# Side-chain swaps in a minibinder for a Streptomyces 4'-phosphopantetheinyl transferase

This site posed a problem of mixed chemistry. An alanine-rich strand offered backbone hydrogen bonds but little side-chain relief, while around it lay leucines, aromatic rings and charged groups. A binder had to cover the greasy surface without stranding the polar atoms beside it.

The target was a Streptomyces 4'-phosphopantetheinyl transferase, possibly just one domain of it: MRPPRPGPPGPLPDPAAPGPTGTPAWPPGITGSITHCDGYRAAAVAHTADLPHLGIDAEPHAPLPPAVRDGITTPAERSHLQDLAATHPDVPWDRLLFSAKESVYKTCAPLAPRPLQFEDAEITFSPTARTFTAHLLLPWPAGVPAPVALGRWHTSHGILLTAAALPRPA

The starting minibinder had 65 residues: DIDELFSKIVIVHNYEGEPKSYNLPPLTKKKFTKKDKELLEYALETLIEMGLTEEEKERFKKLIQ

Its first helix lay against target L51, L150 and R152, its first strand paired with target G39 to V45, and its second helix covered target W26, I30 and V45. All structures and outcomes here were predicted by computation, and none was tested experimentally. Each design was made from, and compared with, the best so far, called the incumbent. Swaps always name binder residues.

## Design 1: F6L+L39R+L52A

F6L+L39R+L52A made predicted binding much weaker. In the incumbent, binder F6 rested on target G151, R152 and A163, binder L39 covered target V45, A46 and H47, and binder L52 only grazed target R41. The variant had no reliable pose. Losing the ring or placing a charge over valine could each have been costly, but the effects could not be separated.

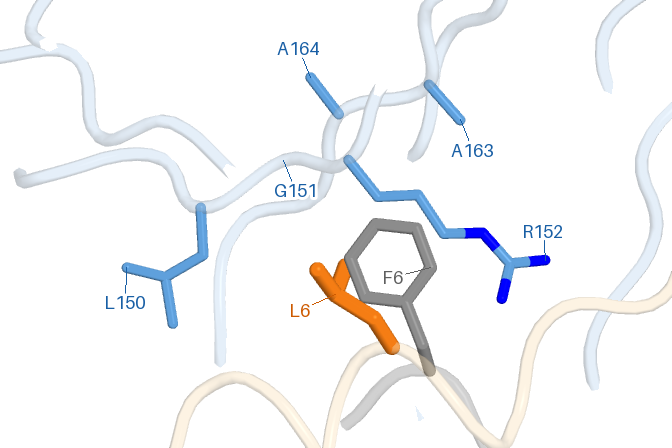
F6L beside target L150, G151, R152, A163 and A164, with the old side chain gray, the new one orange and target residues blue. These views use one predicted model apiece and draw its polar contacts as dashes; some don't hold up in repeat predictions, and the text doesn't count them.

## Design 2: K35R

Against the incumbent, K35R likely tied on predicted binding. Like lysine, arginine at this second-helix position leaned on target H47 and formed a salt bridge with target D50. Either long, positive side chain apparently served.

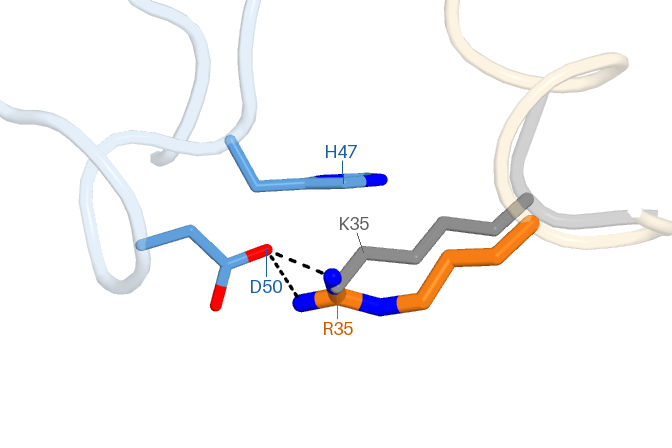
K35R with target H47 and D50.

## Design 3: H13V+Y15K+Y42K

H13V+Y15K+Y42K was modelled as an about equally effective binder. Binder V13 still touched target Y40 but lost histidine's hydrogen bond to it and the contact with target A42. Binder K15 no longer reached target I159, nor binder K42 target P27. New contacts elsewhere, including binder L27 with target H154, may have compensated for the three missing rings.

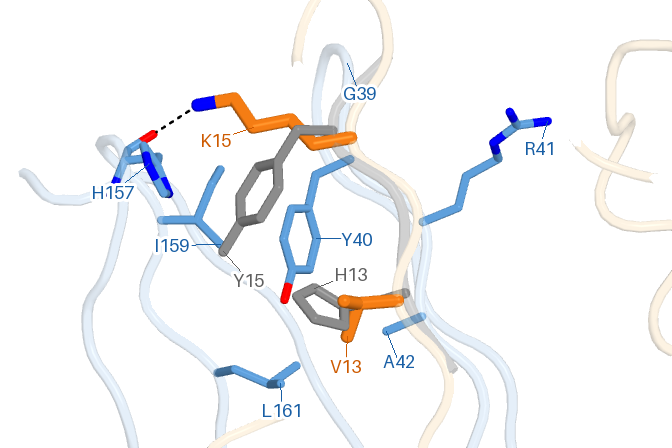
Y15K and H13V near target Y40, A42, H157 and I159.

## Design 4: F6W+N14S+G51D

When F6W+N14S+G51D was applied, predicted binding went down. Tryptophan kept phenylalanine's partners and added target L150 and A164, but binder I2 lost target G151 and R152, suggesting crowding along the first helix. Binder S14 retained the backbone hydrogen bond to target R41, which binder D51, like the glycine before it, only brushed.

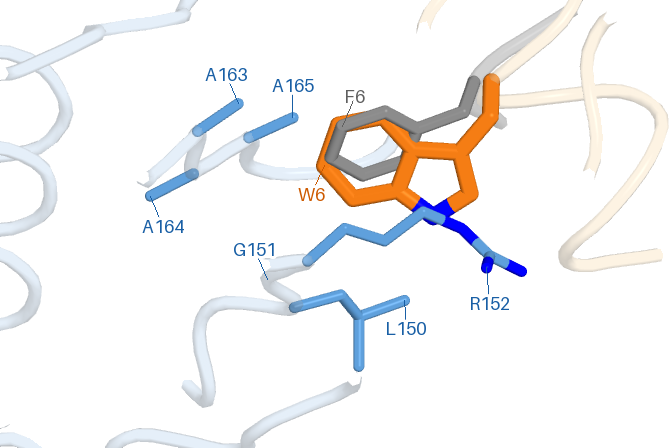
F6W against target L150, G151, R152 and A163 to A165.

## Design 5: F6I+K35Q+L47I

For F6I+K35Q+L47I, predicted affinity fell. Binder I6 reached only target R152, leaving G151 and A163, perhaps because a short, branched side chain could not cover that surface as a flat ring did. Neutral binder Q35 gave up the salt bridge to target D50, while binder I47 kept leucine's contacts with target R41 to A43. No single swap could be blamed.

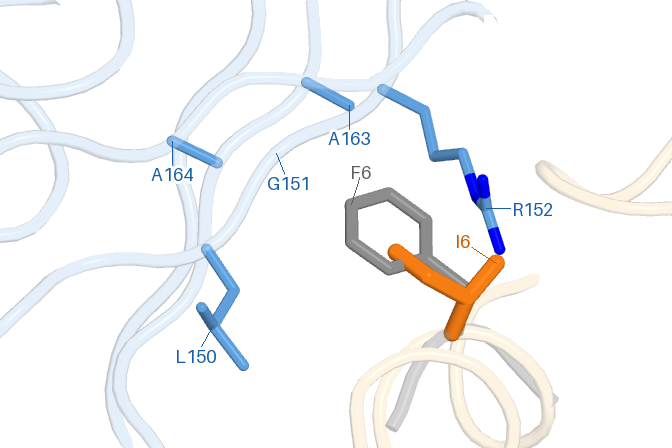
F6I near target G151, R152 and A163.

## Design 6: L5K

The L5K swap sharply reduced predicted affinity, and no dependable pose remained. Binder L5, on the first helix, had nestled among target L51, L150, A165 and P167. These nonpolar side chains suited leucine, and probably offered nothing to repay stripping water from lysine's charge.

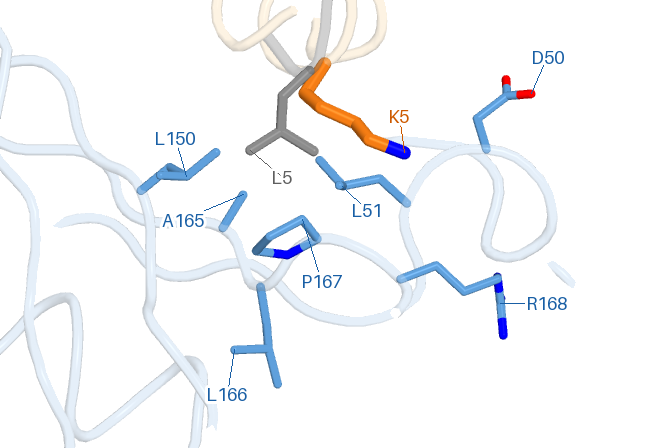
L5K among target L51, L150, A165 and P167.

## Design 7: F6W

F6W alone made predicted binding weaker. The larger ring added target L150, A164 and A165 to phenylalanine's contacts, yet binder I2 again lost target G151 and R152, and binder L5 lost target P167. Tryptophan seemed to gain surface at its neighbours' expense, which could also account for design 4.

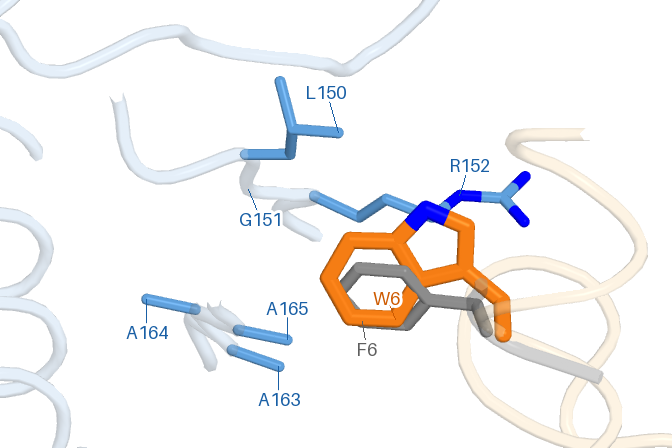
F6W with target L150 to R152 and A163 to A165.

## Design 8: N14Q+Y15I+K20S

N14Q+Y15I+K20S likely tied with the incumbent in the model. Binder Q14 preserved the bond to target R41, as expected of one made by the backbone. Binder I15 kept target Y40 and H157 but lost I159, and binder S20 dropped lysine's faint contact with target H157. As in design 3, the tyrosine ending the strand appeared replaceable.

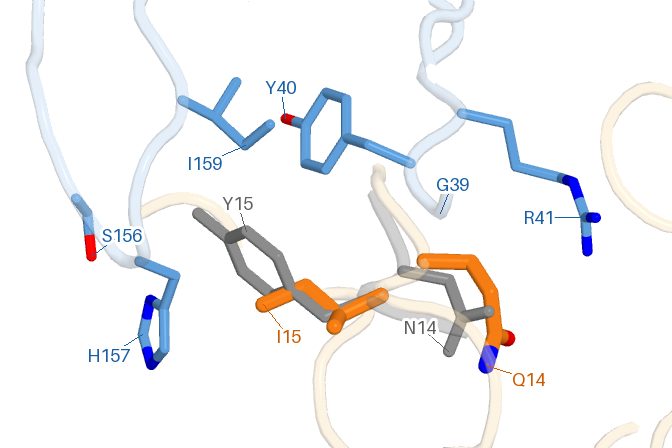
Y15I and N14Q near target Y40, R41, H157 and I159.

## Design 9: F6V+V12L+M50I

F6V+V12L+M50I was predicted to be a far weaker binder, with no trustworthy pose. The swaps removed the ring over target G151 and A163, enlarged a strand residue paired with target A43, and replaced the flexible methionine lying against target I34, H36 and R41. All the new side chains were nonpolar, so shape was the likelier problem, though its location was unclear.

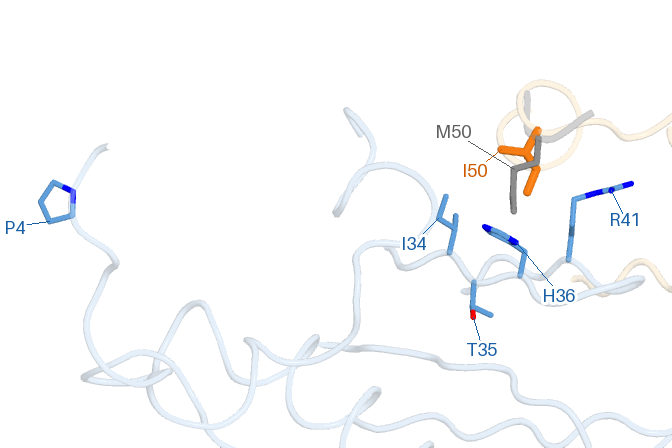
M50I near target I34, H36 and R41.

## Design 10: L5Y+V12F+E38V

With L5Y+V12F+E38V, predicted binding went down steeply, and the model settled on no convincing complex. Tyrosine may have overfilled the leucine's place between target L51 and L150, or phenylalanine may have disturbed the strand pairing at target A43. Binder E38 had made only glancing contact with target H47.

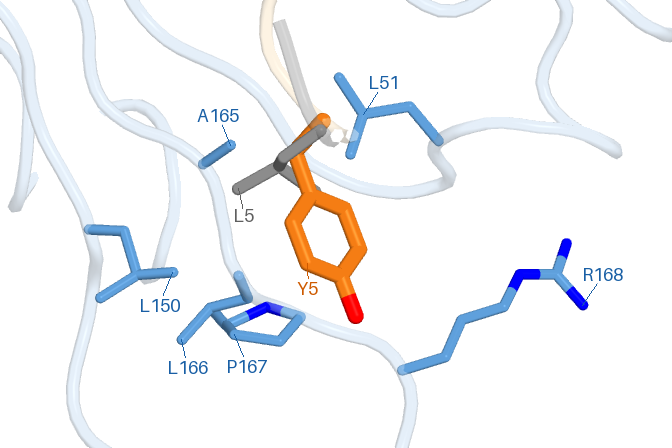
L5Y beside target L51, L150, A165 and P167.

## Design 11: L39G

For L39G, predicted affinity fell. Leucine had held the second helix against target V45, A46 and H47, whereas glycine only skimmed target W26, I30 and V45. The pose shifted, and binder K35 lost its salt bridge to target D50. Removing nonpolar bulk probably unseated the helix, which glycine's flexibility may also have loosened.

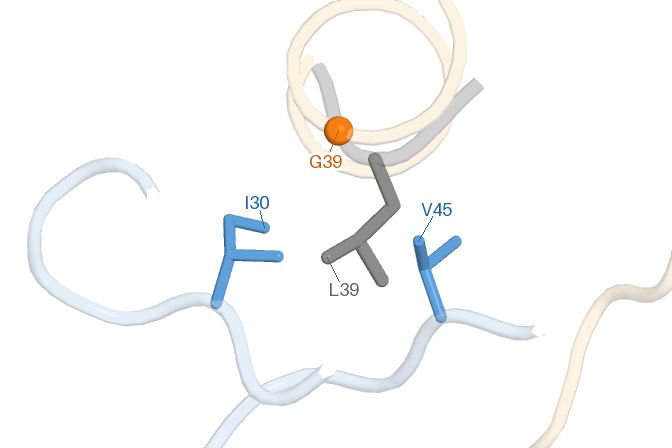
L39G near target I30 and V45, with the old binder laid onto the new pose.

## Design 12: I9A+L24A+I48R

The I9A+L24A+I48R swaps reduced predicted affinity. Binder I9, between the first helix and strand, had sat against target L51 and L54, which alanine could scarcely reach. Binder positions 24 and 48 made no lasting target contact before or after. Lost nonpolar packing was the most visible explanation, although those two swaps might have affected the binder's fold.

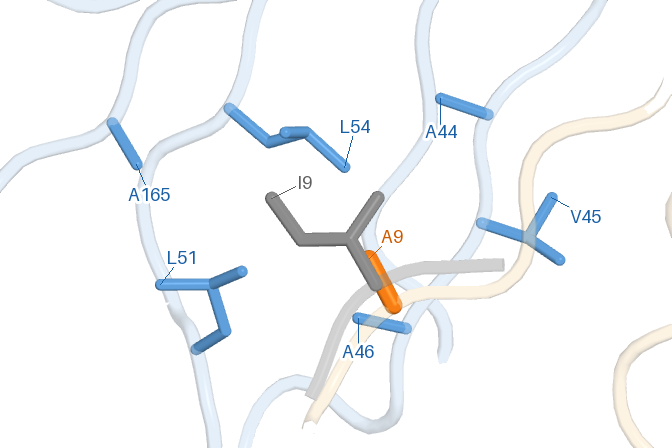
I9A near target V45, A46, L51 and L54.

## Design 13: V10L+V12N+H13V

V10L+V12N+H13V made predicted binding weaker. Binder L10 and N12 kept their backbone bonds to target V45 and A43, while binder V13 again lost the hydrogen bond to target Y40. H13V had been part of a tie in design 3, so suspicion fell on replacing the two valines, whose branched side chains favor a strand. That remained an inference.

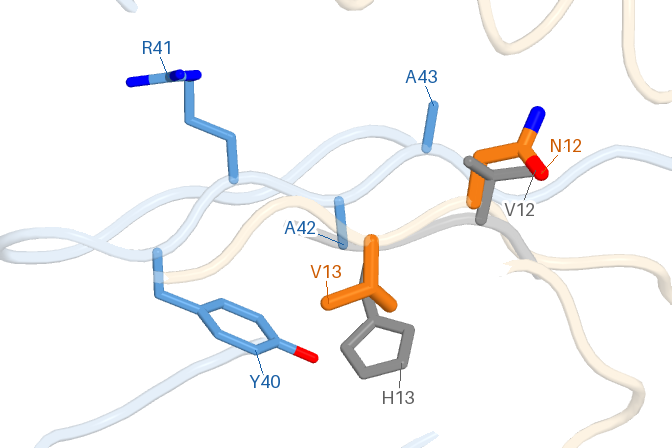
H13V and V12N along target Y40, R41, A42 and A43.

## Design 14: Y42M

Y42M likely tied with the incumbent on predicted binding. Methionine kept tyrosine's contact with target I30 but lost target P27. Further along the second helix, binder T46 gained target P24 and a hydrogen bond to the target A25 backbone, while binder A43 and L47 each lost a partner. The trades apparently balanced.

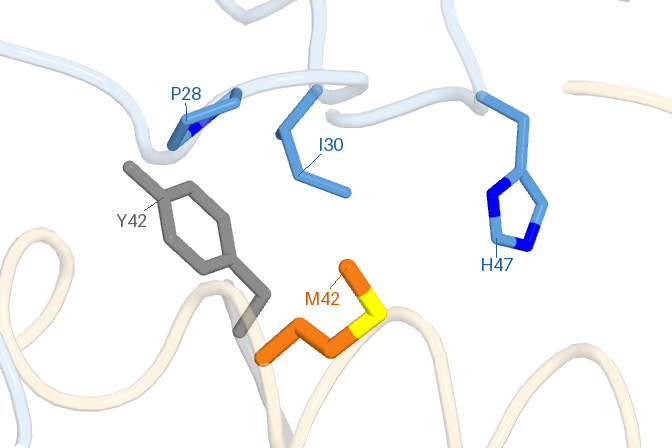
Y42M near target P28, I30 and H47, with the old binder laid onto the new pose.

## Design 15: P25N

P25N was modelled as a stronger binder and became the incumbent. Neither residue at this loop position held a steady contact with the target. However, nearby binder L27 gained target H154 and A163, and binder Y15 gained a hydrogen bond to the target S156 backbone. Releasing proline's backbone constraint may have let the loop settle against the target.

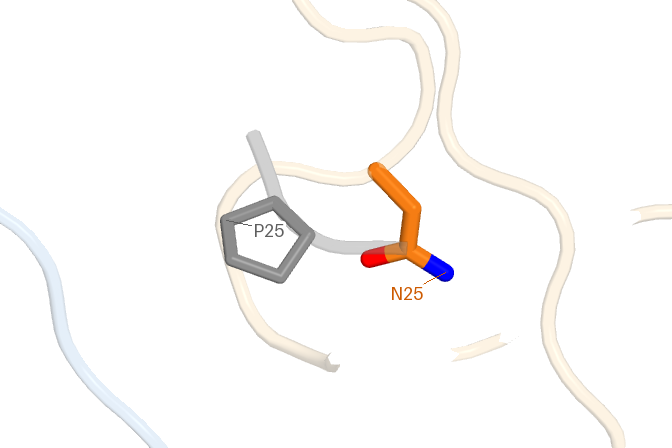
P25N, with no target residue close enough to be drawn.

## Design 16: F6Y+K8R+L39H

When F6Y+K8R+L39H was applied to the P25N incumbent, predicted binding dropped sharply and no credible pose emerged. Binder K8 had lain against target D50, where arginine was a conservative choice. The other swaps brought a hydroxyl toward target G151 and A163 and a polar ring toward target V45. Either could have been costly to bury, but neither was tried alone.

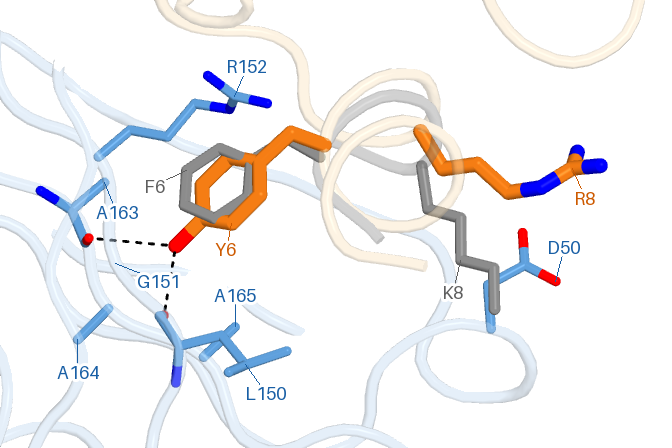
F6Y and K8R near target D50, G151, R152 and A163.

## Design 17: K35R

For K35R, now on the P25N background, predicted affinity stayed about level. Here binder K35 had no salt bridge and only grazed target H47, and arginine made no persistent contact. Binder N14 lost a hydrogen bond to target R41 without evident cost. Position 35 seemed peripheral in this pose.

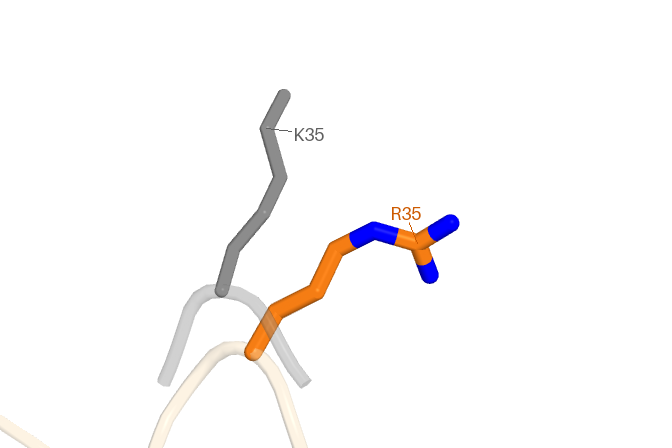
K35R, with no target residue near enough to appear.

## Design 18: L27E

The L27E swap greatly reduced predicted affinity. Binder L27 had reached from its loop to target R152, W153, H154, L161 and A163, and its backbone had hydrogen-bonded to R152. Glutamate held none of these, despite the arginine nearby. The patch appeared to need a nonpolar side chain more than an opposite charge.

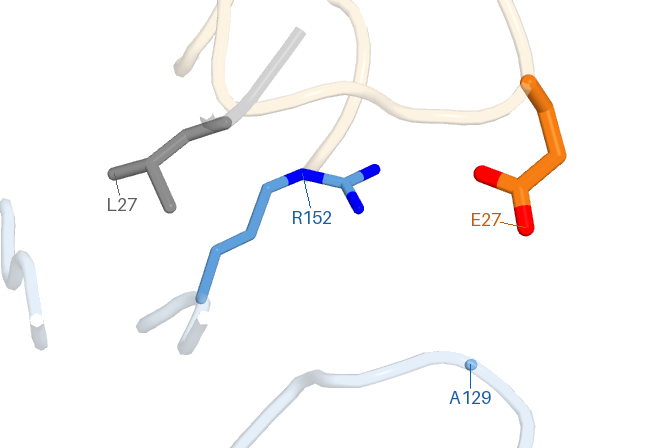
L27E with target A129 and R152, the old binder laid onto the new pose.

## Design 19: A43S+L47M+M50N

A43S+L47M+M50N made predicted binding much stronger and replaced the incumbent. On the second helix, binder S43 kept target V45 and added W26. Binder M47 kept target A43 and exchanged R41 and A42 for W26 and V45. Binder N50 kept target I34, gave up H36, gained P24 and hydrogen-bonded through its backbone to target R41. The helix plausibly fitted better around the target's tryptophan, outweighing a few lost contacts elsewhere, but credit belonged to the swaps as a group.

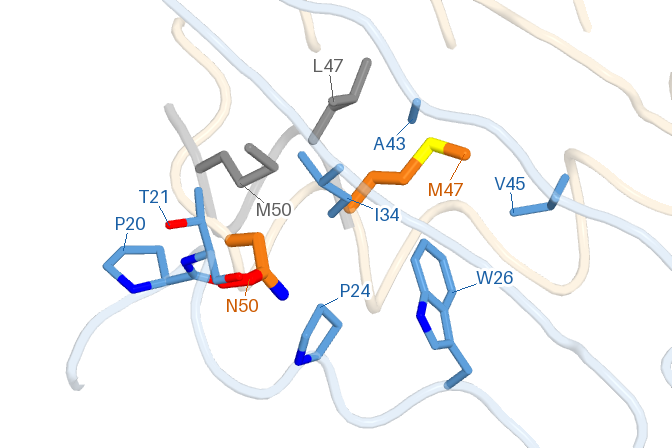
M50N and L47M near target P24, W26, I34, A43 and V45, with the old binder laid onto the new pose.

## The final design

The best design was P25N+A43S+L47M+M50N. It was predicted to bind far better than the start, with a confidently modelled interface.

Final sequence: DIDELFSKIVIVHNYEGEPKSYNLNPLTKKKFTKKDKELLEYSLETMIENGLTEEEKERFKKLIQ

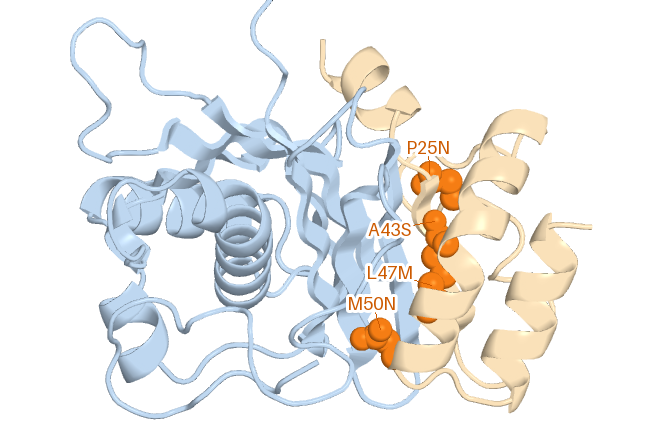
The whole final complex, with the target pale blue, the binder pale orange and side chains that differ from the start as orange spheres.

## What this target wanted from a binder

The predictions favored nonpolar anchors of the right size around a paired strand. Single swaps gave the clearest evidence, supporting leucine at binder 5 beside target L51 and L150, at binder 27 against target R152 to H154, L161 and A163, and at binder 39 over target V45. They also favored phenylalanine over tryptophan at binder 6. Combined swaps pointed, less firmly, to isoleucine at binder 9 and valines at binder 10 and 12, in the stretch leading into and pairing with the target's strand.

The predicted gains came from asparagine in place of proline at binder 25, and from S43, M47 and N50 together on the binder helix facing target W26 and R41. Binder positions 13, 14, 15, 35 and 42 accepted other side chains in designs that tied.

The models argued against a charge at binder 5 or 27, extra bulk at 6, and stripping the side chain from 39. A swap that touched more of the target was not necessarily favored if its neighbours lost their hold.